# Replacements in a nanobody against Prp

The target was the ribosomal processing cysteine protease Prp from a Clostridiaceae bacterium.

Target sequence: MIELIIAQDREGGRHGFVAKGHANYACREEDDIICAAVTALAAQAIGAVQDLTDVAMTYWTEPGDIGLRLTERKTESAAELEKVDLLLAALEIGCRQIELSYNTDAAKYVEVRVEESAT

Starting nanobody, numbered sequentially rather than by an antibody scheme: EVQLVESGGGTVQPGGSLRLSCEVSGTNVISMLTGWDRQAPGKQRELVATISLLGKTNYADSVKGRFAISRDKDKNTVYLEMNNLKPEDTAVYYCDVAYIRAGGLSLGTSWGQGTQVTVSS

Modelled complex:
């Protein structure tokens, strides 16, 4: 199962994410269409923050562990942080669409969670 | 396999110019993020310049206005044009690329062996 965790502040502003685990939809990882779909959405979120915002960020890319966090969040403008919130909301929407489309009572492939984090 | 080969380093006098090249194979130079880092003796590795998929550039404050990152998709090559070089620019320069790996929940980052830049009178 993949866990997608969105980091959110108390006011609902999204400021990071982590995607952990494996969907186990197929026996071979290269055939796992759910892993491929989540990877594409995660890569898009990282790339969109890089290209569409001026917000300082870091990301990591390990097998079964992809994430993004903001590094200078307290000094960023509200306008730029709103862009990040919007881009991470789009990531959440895409991953919830996969969750709703593929998860069954018998098999859970993706789980989306939102966690409150100050940092 | 993704491979990066840096070249164009050398020794120059203060105020001089160099153009670094990084030839990329095994992935597209237009990927998630392509960039240059450097490491001076006794210092931590620091980011110098980046260019994103849609061409947004970013620079360390110490090099803004003096360095320019660019890429040539036909040659699958990224460049760093360094002007008005200073002794504090002396370092080994590394290029890097981030890309999507086939299979699993995975992105990758690869970097080259580095090229030496020395700024001395």
């Amino acid at each position: 199962m993949i866990e997608l965790i969105i980091a959110q502040d108390r006011e609902g502003g999204r400021h990071g994410f982590v995607a952990k685990g494996h969907a186990n939809y197929a026996c071979r990882e290269e055939d796992d269409i759910i892993c491929a779909a989540v990877t594409a959405l995660a890569a898009q979120a990282i790339g969109a923050v890089q290209d569409l915002t001026d917000v300082a960020m870091t990301y990591w890319t390990e097998p079964g562990d992809i994430g993004l966090r903001l590094t200078e969040r307290k000094t960023e403008s509200a306008a730029e942080l709103e862009k990040v919130d919007l881009l991470l909301a789009a990531l959440e929407i895409g991953c919830r669409q996969i969750e709703l489309s593929y998860n069954t009572d018998a098999a859970k492939y993706v789980e989306v969670r939102v966690e409150e984090s100050a940092t | 396999e993704v491979q990066l080969v840096e070249s164009g380093g050398g020794t120059v006098q203060p105020g001089g110019s160099l153009r670094l090249s990084c030839e990329v194979s095994g992935t597209n130079v237009i990927s998630m993020l392509t960039g240059w880092d450097r490491q001076a003796p006794g210092k931590q590795r620091e980011l110098v310049a980046t260019i994103s998929l849609l061409g947004k550039t970013n620079y360390a404050d110490s090099v803004k206005g003096r360095f320019a990152i660019s890429r040539d998709k036909d040659k699958n090559t990224v460049y760093l044009e360094m002007n008005n070089l200073k002794p504090e620019d002396t370092a080994v320069y590394y290029c890097d690329v981030a890309y999507i790996r086939a299979g699993g929940l995975s992105l990758g980052t690869s970097w080259g062996q580095g090229t030496q830049v020395t700024v001395s009178s």

All structures here were computed, so every binding effect is a prediction, not a measurement.

## Step 1: Leu107 to Val

In the binder's CDR3 loop, Leu107 packed against target Thr39, Ala43, Thr61 and Ile66, and its backbone hydrogen-bonded to Thr61. Applied to the starting design, Leu107 to Val was predicted to be roughly binding-neutral. The shorter valine kept only the packing with Thr61 and Ile66, suggesting some slack here. Leucine stayed.

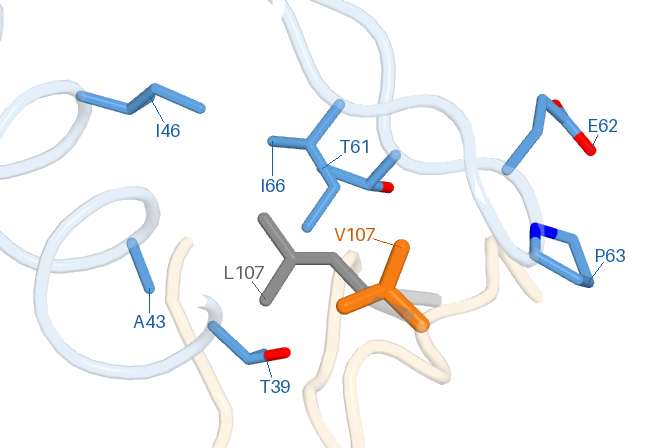
Leu107 to Val near target Thr39, Thr61 and Ile66, with the old side chain gray, the new one orange and target residues blue. The close-ups each come from a single predicted structure, whose polar contacts are dashed; the text counts only contacts that most of the models share.

## Step 2: Gly104 to Glu

The backbone of CDR3's Gly104 hydrogen-bonded to target Thr39. After Gly104 to Glu, the modelled interface was plausibly as stable as before. That bond, which needs no side chain, survived, although binder Ala98 lost its packing against target Tyr59. The replacement was not kept.

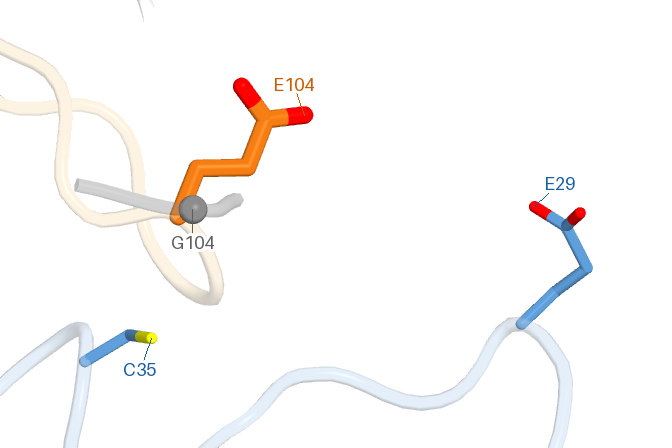
Gly104 to Glu beside target Glu29 and Cys35.

## Step 3: Ser52 to Arg

In CDR2, Ser52 hydrogen-bonded to target Asp51. Ser52 to Arg worsened predicted binding and was dropped. No reliable bound arrangement emerged, so one can only infer that arginine's bulk outweighed any attraction to the aspartate.

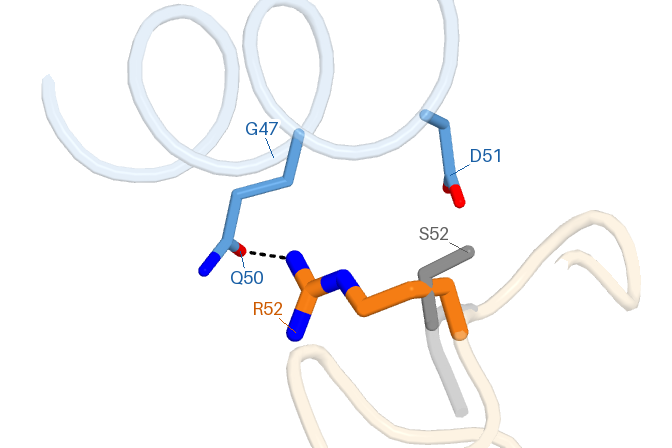
Ser52 to Arg with target Gly47, Gln50 and Asp51.

## Step 4: Leu53 to Ala and Leu107 to Asn

CDR2's Leu53 bonded through its backbone to target Asp51, while binder Leu107 lay against target Thr39, Ala43, Thr61 and Ile66. Relative to the current lead, still the starting design, the pair made a poorer predicted binder. Its placement was uncertain. Polar asparagine may have suited that largely nonpolar patch badly, but neither replacement was tested alone.

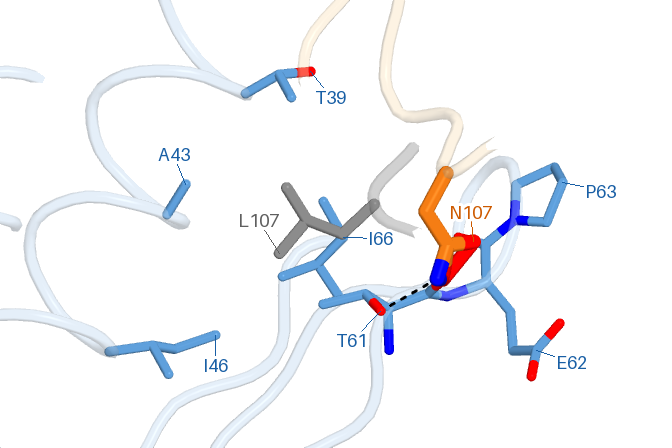
Leu107 to Asn among target Thr39, Ala43, Thr61 and Ile66.

## Step 5: Met32 to Phe and Leu105 to His

CDR1's Met32 touched target Ala43, Ile46 and Tyr59. CDR3's Leu105 nestled among target Ile2, Ala19, Lys20, Val38, Thr39, Gly64 and Ile66, sharing a backbone hydrogen bond with Gly64. Together, the replacements were predicted to favor binding, and the variant became the current lead.

Phe32 packed against target Ile46 and Tyr59. His105 lay instead against target Glu29 and Glu30, its backbone bonding to Thr39. Binder Lys56 traded a hydrogen bond to target Thr53 for packing against Asp54. Either aromatic packing or a polar ring beside the glutamates could explain the gain.

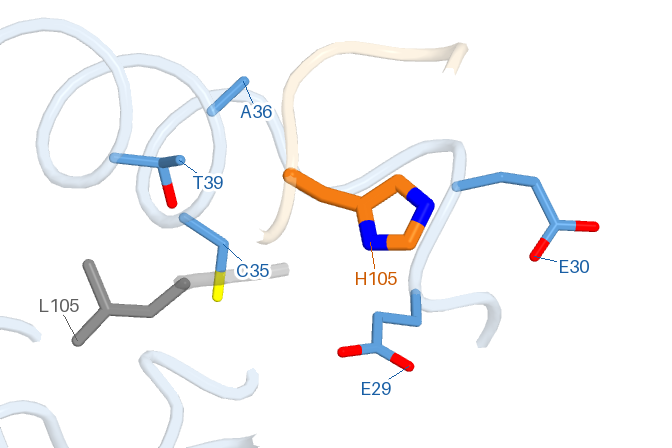
Leu105 to His near target Glu29, Glu30 and Thr39, with the old binder laid onto the new pose.

## Step 6: Leu54 to His and Gly103 to Met

CDR2's Leu54 met target Asp51 through packing and a backbone hydrogen bond, while CDR3's Gly103 grazed target Ala36. With both replaced, the modelled interface was plausibly far less stable, and the pair was discarded. No dependable complex emerged. Losing either leucine's packing or glycine's flexibility might have been responsible.

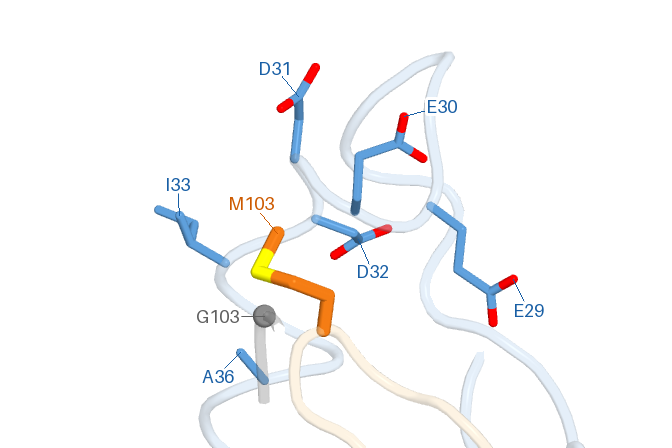
Gly103 to Met near target Glu30, Asp31 and Ala36, with the variant laid onto the earlier design's pose.

## Step 7: Leu54 to Asn

Binder Leu54, resting against target Asp51, was next changed alone. Leu54 to Asn worsened computed binding and was rejected. The variant could not be placed with confidence. Asparagine is close to leucine in size, so nonpolar character may have mattered here.

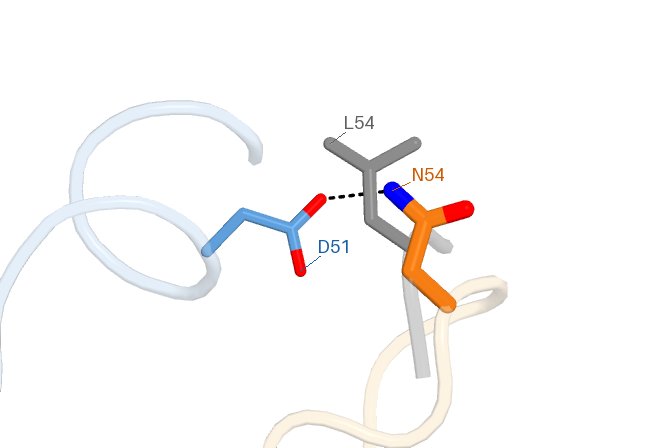
Leu54 to Asn beside target Asp51.

## Step 8: Leu53 to His

Binder Leu53 held target Asp51 through its backbone. Relative to the current lead, Leu53 to His made a far poorer predicted binder, and leucine stayed. The binding geometry was unresolved. A backbone contact does not explain such sensitivity, though leucine may have supported the loop's shape.

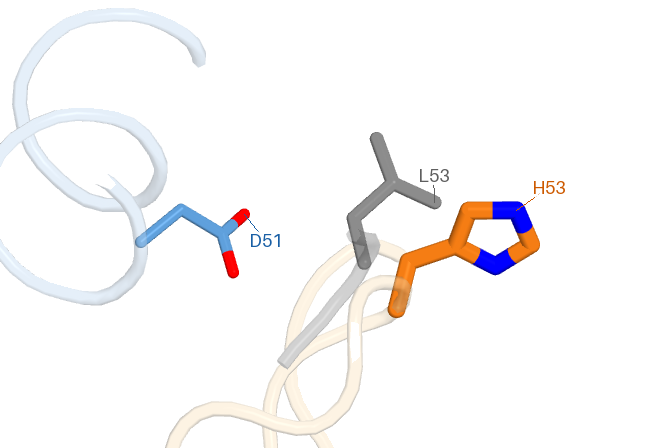
Leu53 to His beside target Asp51.

## Step 9: Ser106 to Asp and Gly108 to Ser

In CDR3, Ser106 brushed target Thr39 and Gly108 brushed target Thr61. Applied to the current lead, the pair was about neutral for predicted binding and was not kept. Asp106 skimmed target Thr39, Glu62, Pro63, Gly64 and Ile66, while Ser108 remained marginal. Binder Lys56 swapped its packing against target Asp54 back for the Thr53 bond. Both replaced positions probably engaged too lightly to matter.

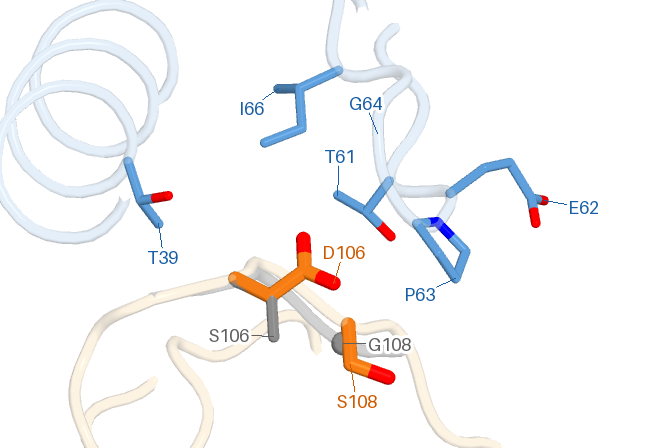
Ser106 to Asp and Gly108 to Ser near target Thr39, Thr61 and Glu62.

## Step 10: Leu53 to Arg

Binder Leu53 still offered target Asp51 a backbone hydrogen bond. After Leu53 to Arg, the modelled interface was plausibly much less stable, and the lead stood. No trustworthy pose was found. An opposite charge near the aspartate apparently could not substitute for leucine's shape.

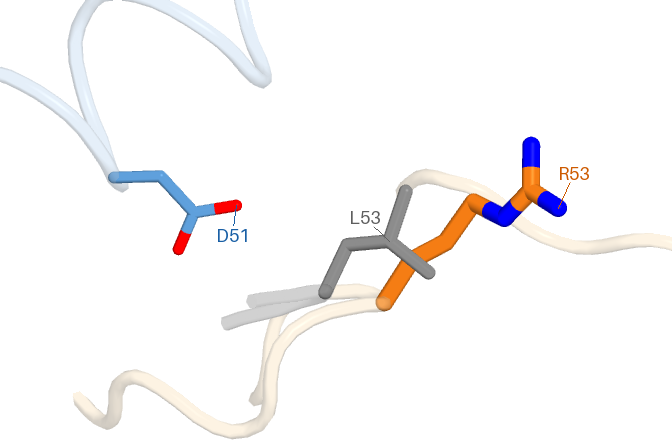
Leu53 to Arg beside target Asp51.

## Step 11: Phe32 to Val

Binder Phe32 leaned on target Ile46 and Tyr59. Phe32 to Val sharply worsened predicted binding and was set aside. The variant had no convincing placement, hinting that this particular lead depended on a large side chain in CDR1.

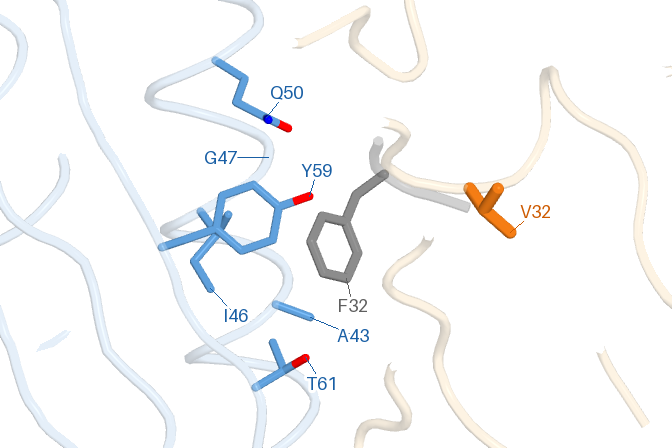
Phe32 to Val with target Ala43, Ile46 and Tyr59.

## Step 12: His105 to Leu and Thr109 to Arg

In CDR3, His105 contacted target Glu29, Glu30 and Thr39, and Thr109 hydrogen-bonded to target Thr61. The pair gave a binder predicted to be about equivalent to the current lead, which was retained.

Leu105 returned to the pocket around target Ala19, Val38 and Ile66, and Arg109 packed against target Tyr59. Binder Lys56 switched contacts as in step 9. Position 105 seemed to have two workable sites, although opposing effects of the replacements could have cancelled.

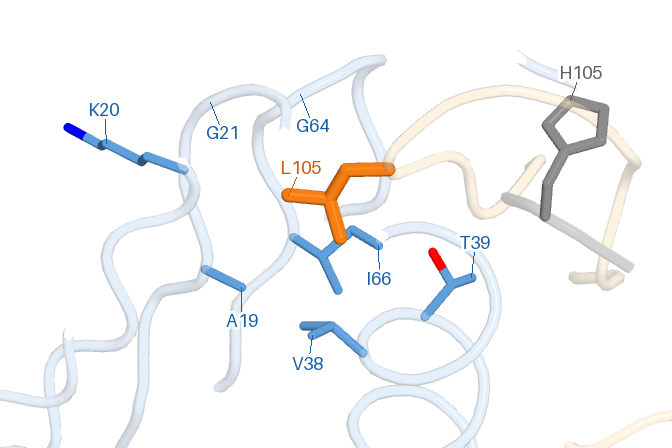
His105 to Leu among target Ala19, Val38 and Ile66, with the old binder laid onto the new pose.

## Step 13: Ser52 to Gly

Binder Ser52 still hydrogen-bonded to target Asp51. Applied to the current lead, Ser52 to Gly was predicted to favor binding and was carried forward.

Glycine itself hardly touched the target, but its neighbors gained hydrogen bonds: binder Thr50 and the Lys56 backbone to target Gln50, and the binder's Gly55 backbone to target Asp51. Lys56 lost its packing against target Asp54. Removing the side chain probably let CDR2 settle against the helix, repaying the lost serine bond.

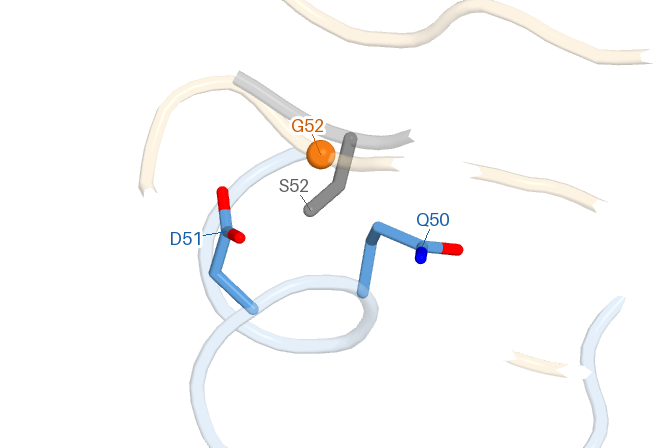
Ser52 to Gly beside target Gln50 and Asp51.

## Step 14: Gly52 to Val

Binder Gly52 made only glancing contact with target Gln50 and Asp51. After Gly52 to Val, the computed interface was plausibly far less stable, so glycine stayed. The complex was poorly defined. Branched valine likely crowded the loop or resisted a backbone shape open to glycine.

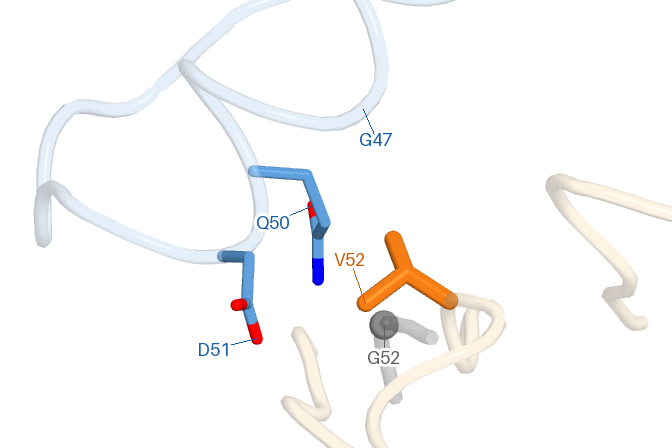
Gly52 to Val with target Gly47, Gln50 and Asp51.

## Step 15: Asn58 to Lys

CDR2's Asn58 only just reached target Gln50, Thr53 and Asp54. Asn58 to Lys improved predicted binding and joined the current lead.

Lysine hydrogen-bonded to the backbones of target Val49, Gln50, Thr53 and Val55 and packed against Gln50 and Asp54. The end of a helix exposes carbonyl oxygens, and lysine probably had the length and positive charge to cap them.

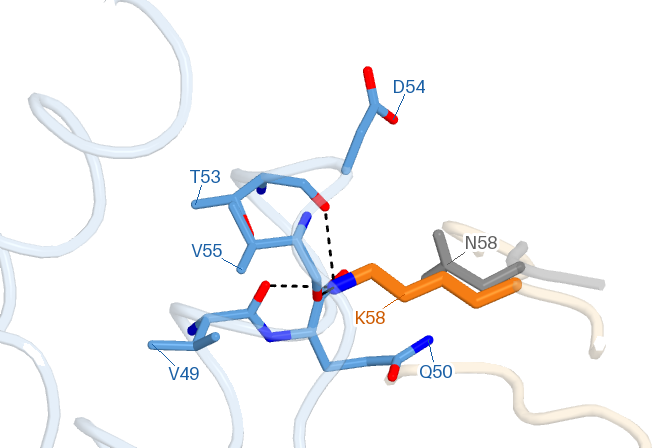
Asn58 to Lys among target Val49, Gln50, Thr53, Asp54 and Val55.

## Step 16: Thr50 to Glu and Leu53 to Ile

In CDR2, Thr50 hydrogen-bonded to target Gln50, and the Leu53 backbone to target Asp51. Relative to the current lead, the pair made a poorer predicted binder and was dropped. Ile53 kept its backbone bond, whereas Glu50 merely brushed target Gln50 and Tyr59. The lost threonine bond is a plausible cause, but isoleucine's branching may also have contributed.

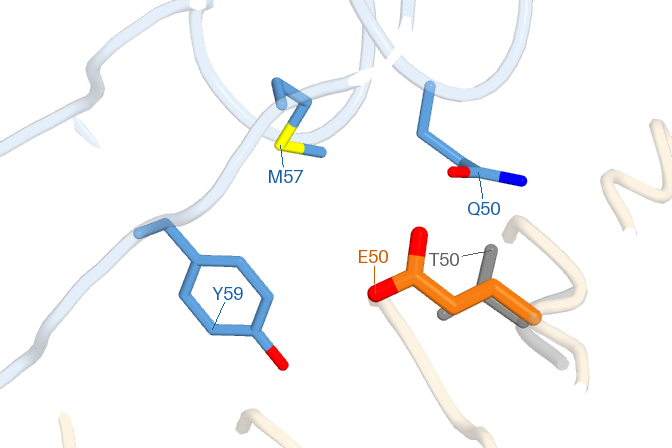
Thr50 to Glu near target Gln50, Met57 and Tyr59.

## Step 17: Phe32 to Val

Binder Phe32 now rested on target Ala43 and Ile46. Applied to this lead, Phe32 to Val was predicted to be roughly binding-neutral, and phenylalanine remained. Valine preserved both contacts. The same replacement had been very costly in step 11, so the CDR2 bonds gained since then may have reduced the dependence on position 32.

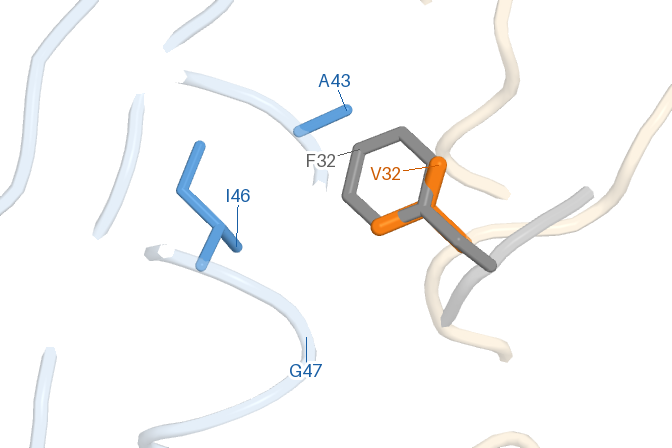
Phe32 to Val with target Ala43, Ile46 and Gly47.

## Step 18: Gly52 to Ser and Thr109 to Gly

Binder Gly52 grazed target Gln50 and Asp51, while binder Thr109 bonded to target Thr61 through both backbone and side chain. After these replacements, the modelled interface was plausibly much less stable, and neither was kept.

Ser52 regained its bond to Asp51, but binder Gly55 and Lys56 lost their backbone bonds to the target helix, with Lys56 bonding to target Thr53 instead. Gly109 scarcely met Thr61. The CDR2 losses fitted the lesson of step 13, though both replacements may have shared the cost.

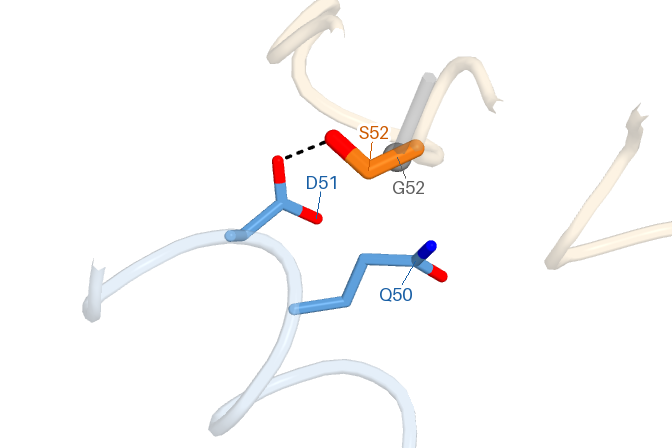
Gly52 to Ser beside target Gln50 and Asp51.

## Step 19: Gly104 to Glu and Thr109 to Arg

In CDR3, Gly104 lightly touched target Ala36 and Thr39, and Thr109 hydrogen-bonded to target Thr61. Together, these replacements improved predicted binding and were adopted.

Arg109 hydrogen-bonded to the backbone and side chain of target Tyr59, packed against Tyr59 and Thr61, and kept the backbone bond to Thr61. Binder Phe32 gained packing against target Gly47, as did binder Ile100 against target Thr39. Binder His105 left target Glu29 and bonded to the Glu30 backbone.

Glu104 sat near the like charge of target Glu29, so arginine offers the easier chemical explanation. This step isolated neither, however, and each had appeared in an earlier neutral variant.

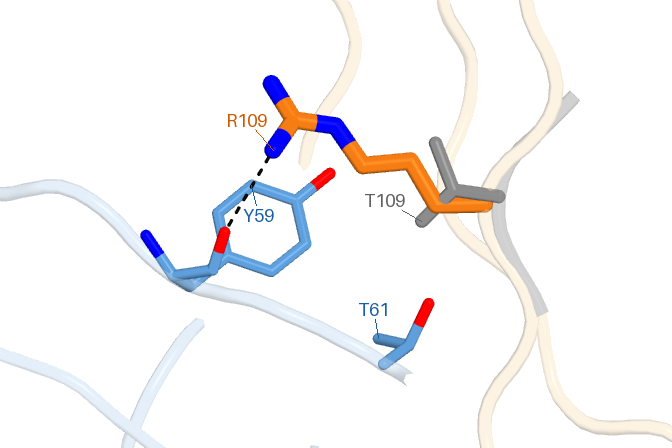
Thr109 to Arg beside target Tyr59 and Thr61.

## The resulting design

The best design came from step 19 and was predicted to bind far better than the start. It carried Met32 to Phe, Ser52 to Gly, Asn58 to Lys, Gly104 to Glu, Leu105 to His and Thr109 to Arg.

Final sequence: EVQLVESGGGTVQPGGSLRLSCEVSGTNVISFLTGWDRQAPGKQRELVATIGLLGKTKYADSVKGRFAISRDKDKNTVYLEMNNLKPEDTAVYYCDVAYIRAGEHSLGRSWGQGTQVTVSS

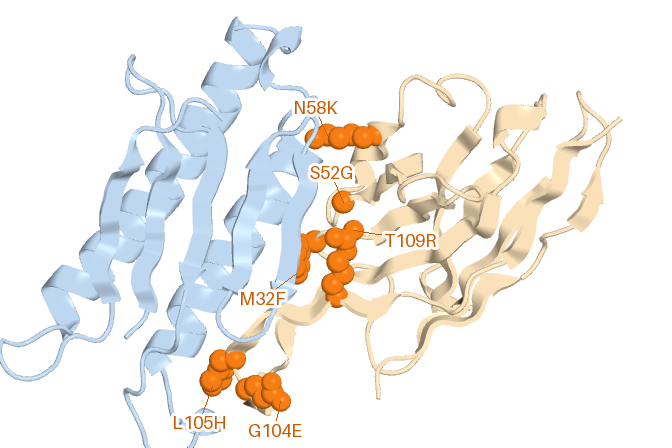
The whole final complex, with the target pale blue, the binder pale orange and side chains that differ from the start as orange spheres.

## What this target wants from a binder

The predictions favored a CDR2 whose backbone hydrogen-bonded to target Gln50 and Asp51. The clearest gains, each isolated, came from glycine at binder position 52 and a lysine at 58 reaching the end of the target helix. Binder Thr50 added a hydrogen bond, and Lys56 formed a salt bridge with target Asp54.

They also favored nonpolar packing by binder Phe32, Leu33, Ala98, Ile100 and Leu107 across the target surface around Ala43, Ile46, Tyr59 and Ile66. Valine was tolerated at 107, but at 32 only after CDR2 had changed. In CDR3, histidine and leucine both appeared workable at 105, and Arg109, accompanied by Glu104, engaged target Tyr59 and Thr61.

The predictions argued against adding a side chain at binder position 52 and against putting polar or charged residues in place of Leu53 or Leu54. Glu50, Met103, Asn107 and Gly109 in the binder were suspect, though seen only in paired replacements. Positive charge was favored where it could reach backbone oxygens, and disfavored at positions 52 and 53 despite the nearby target Asp51.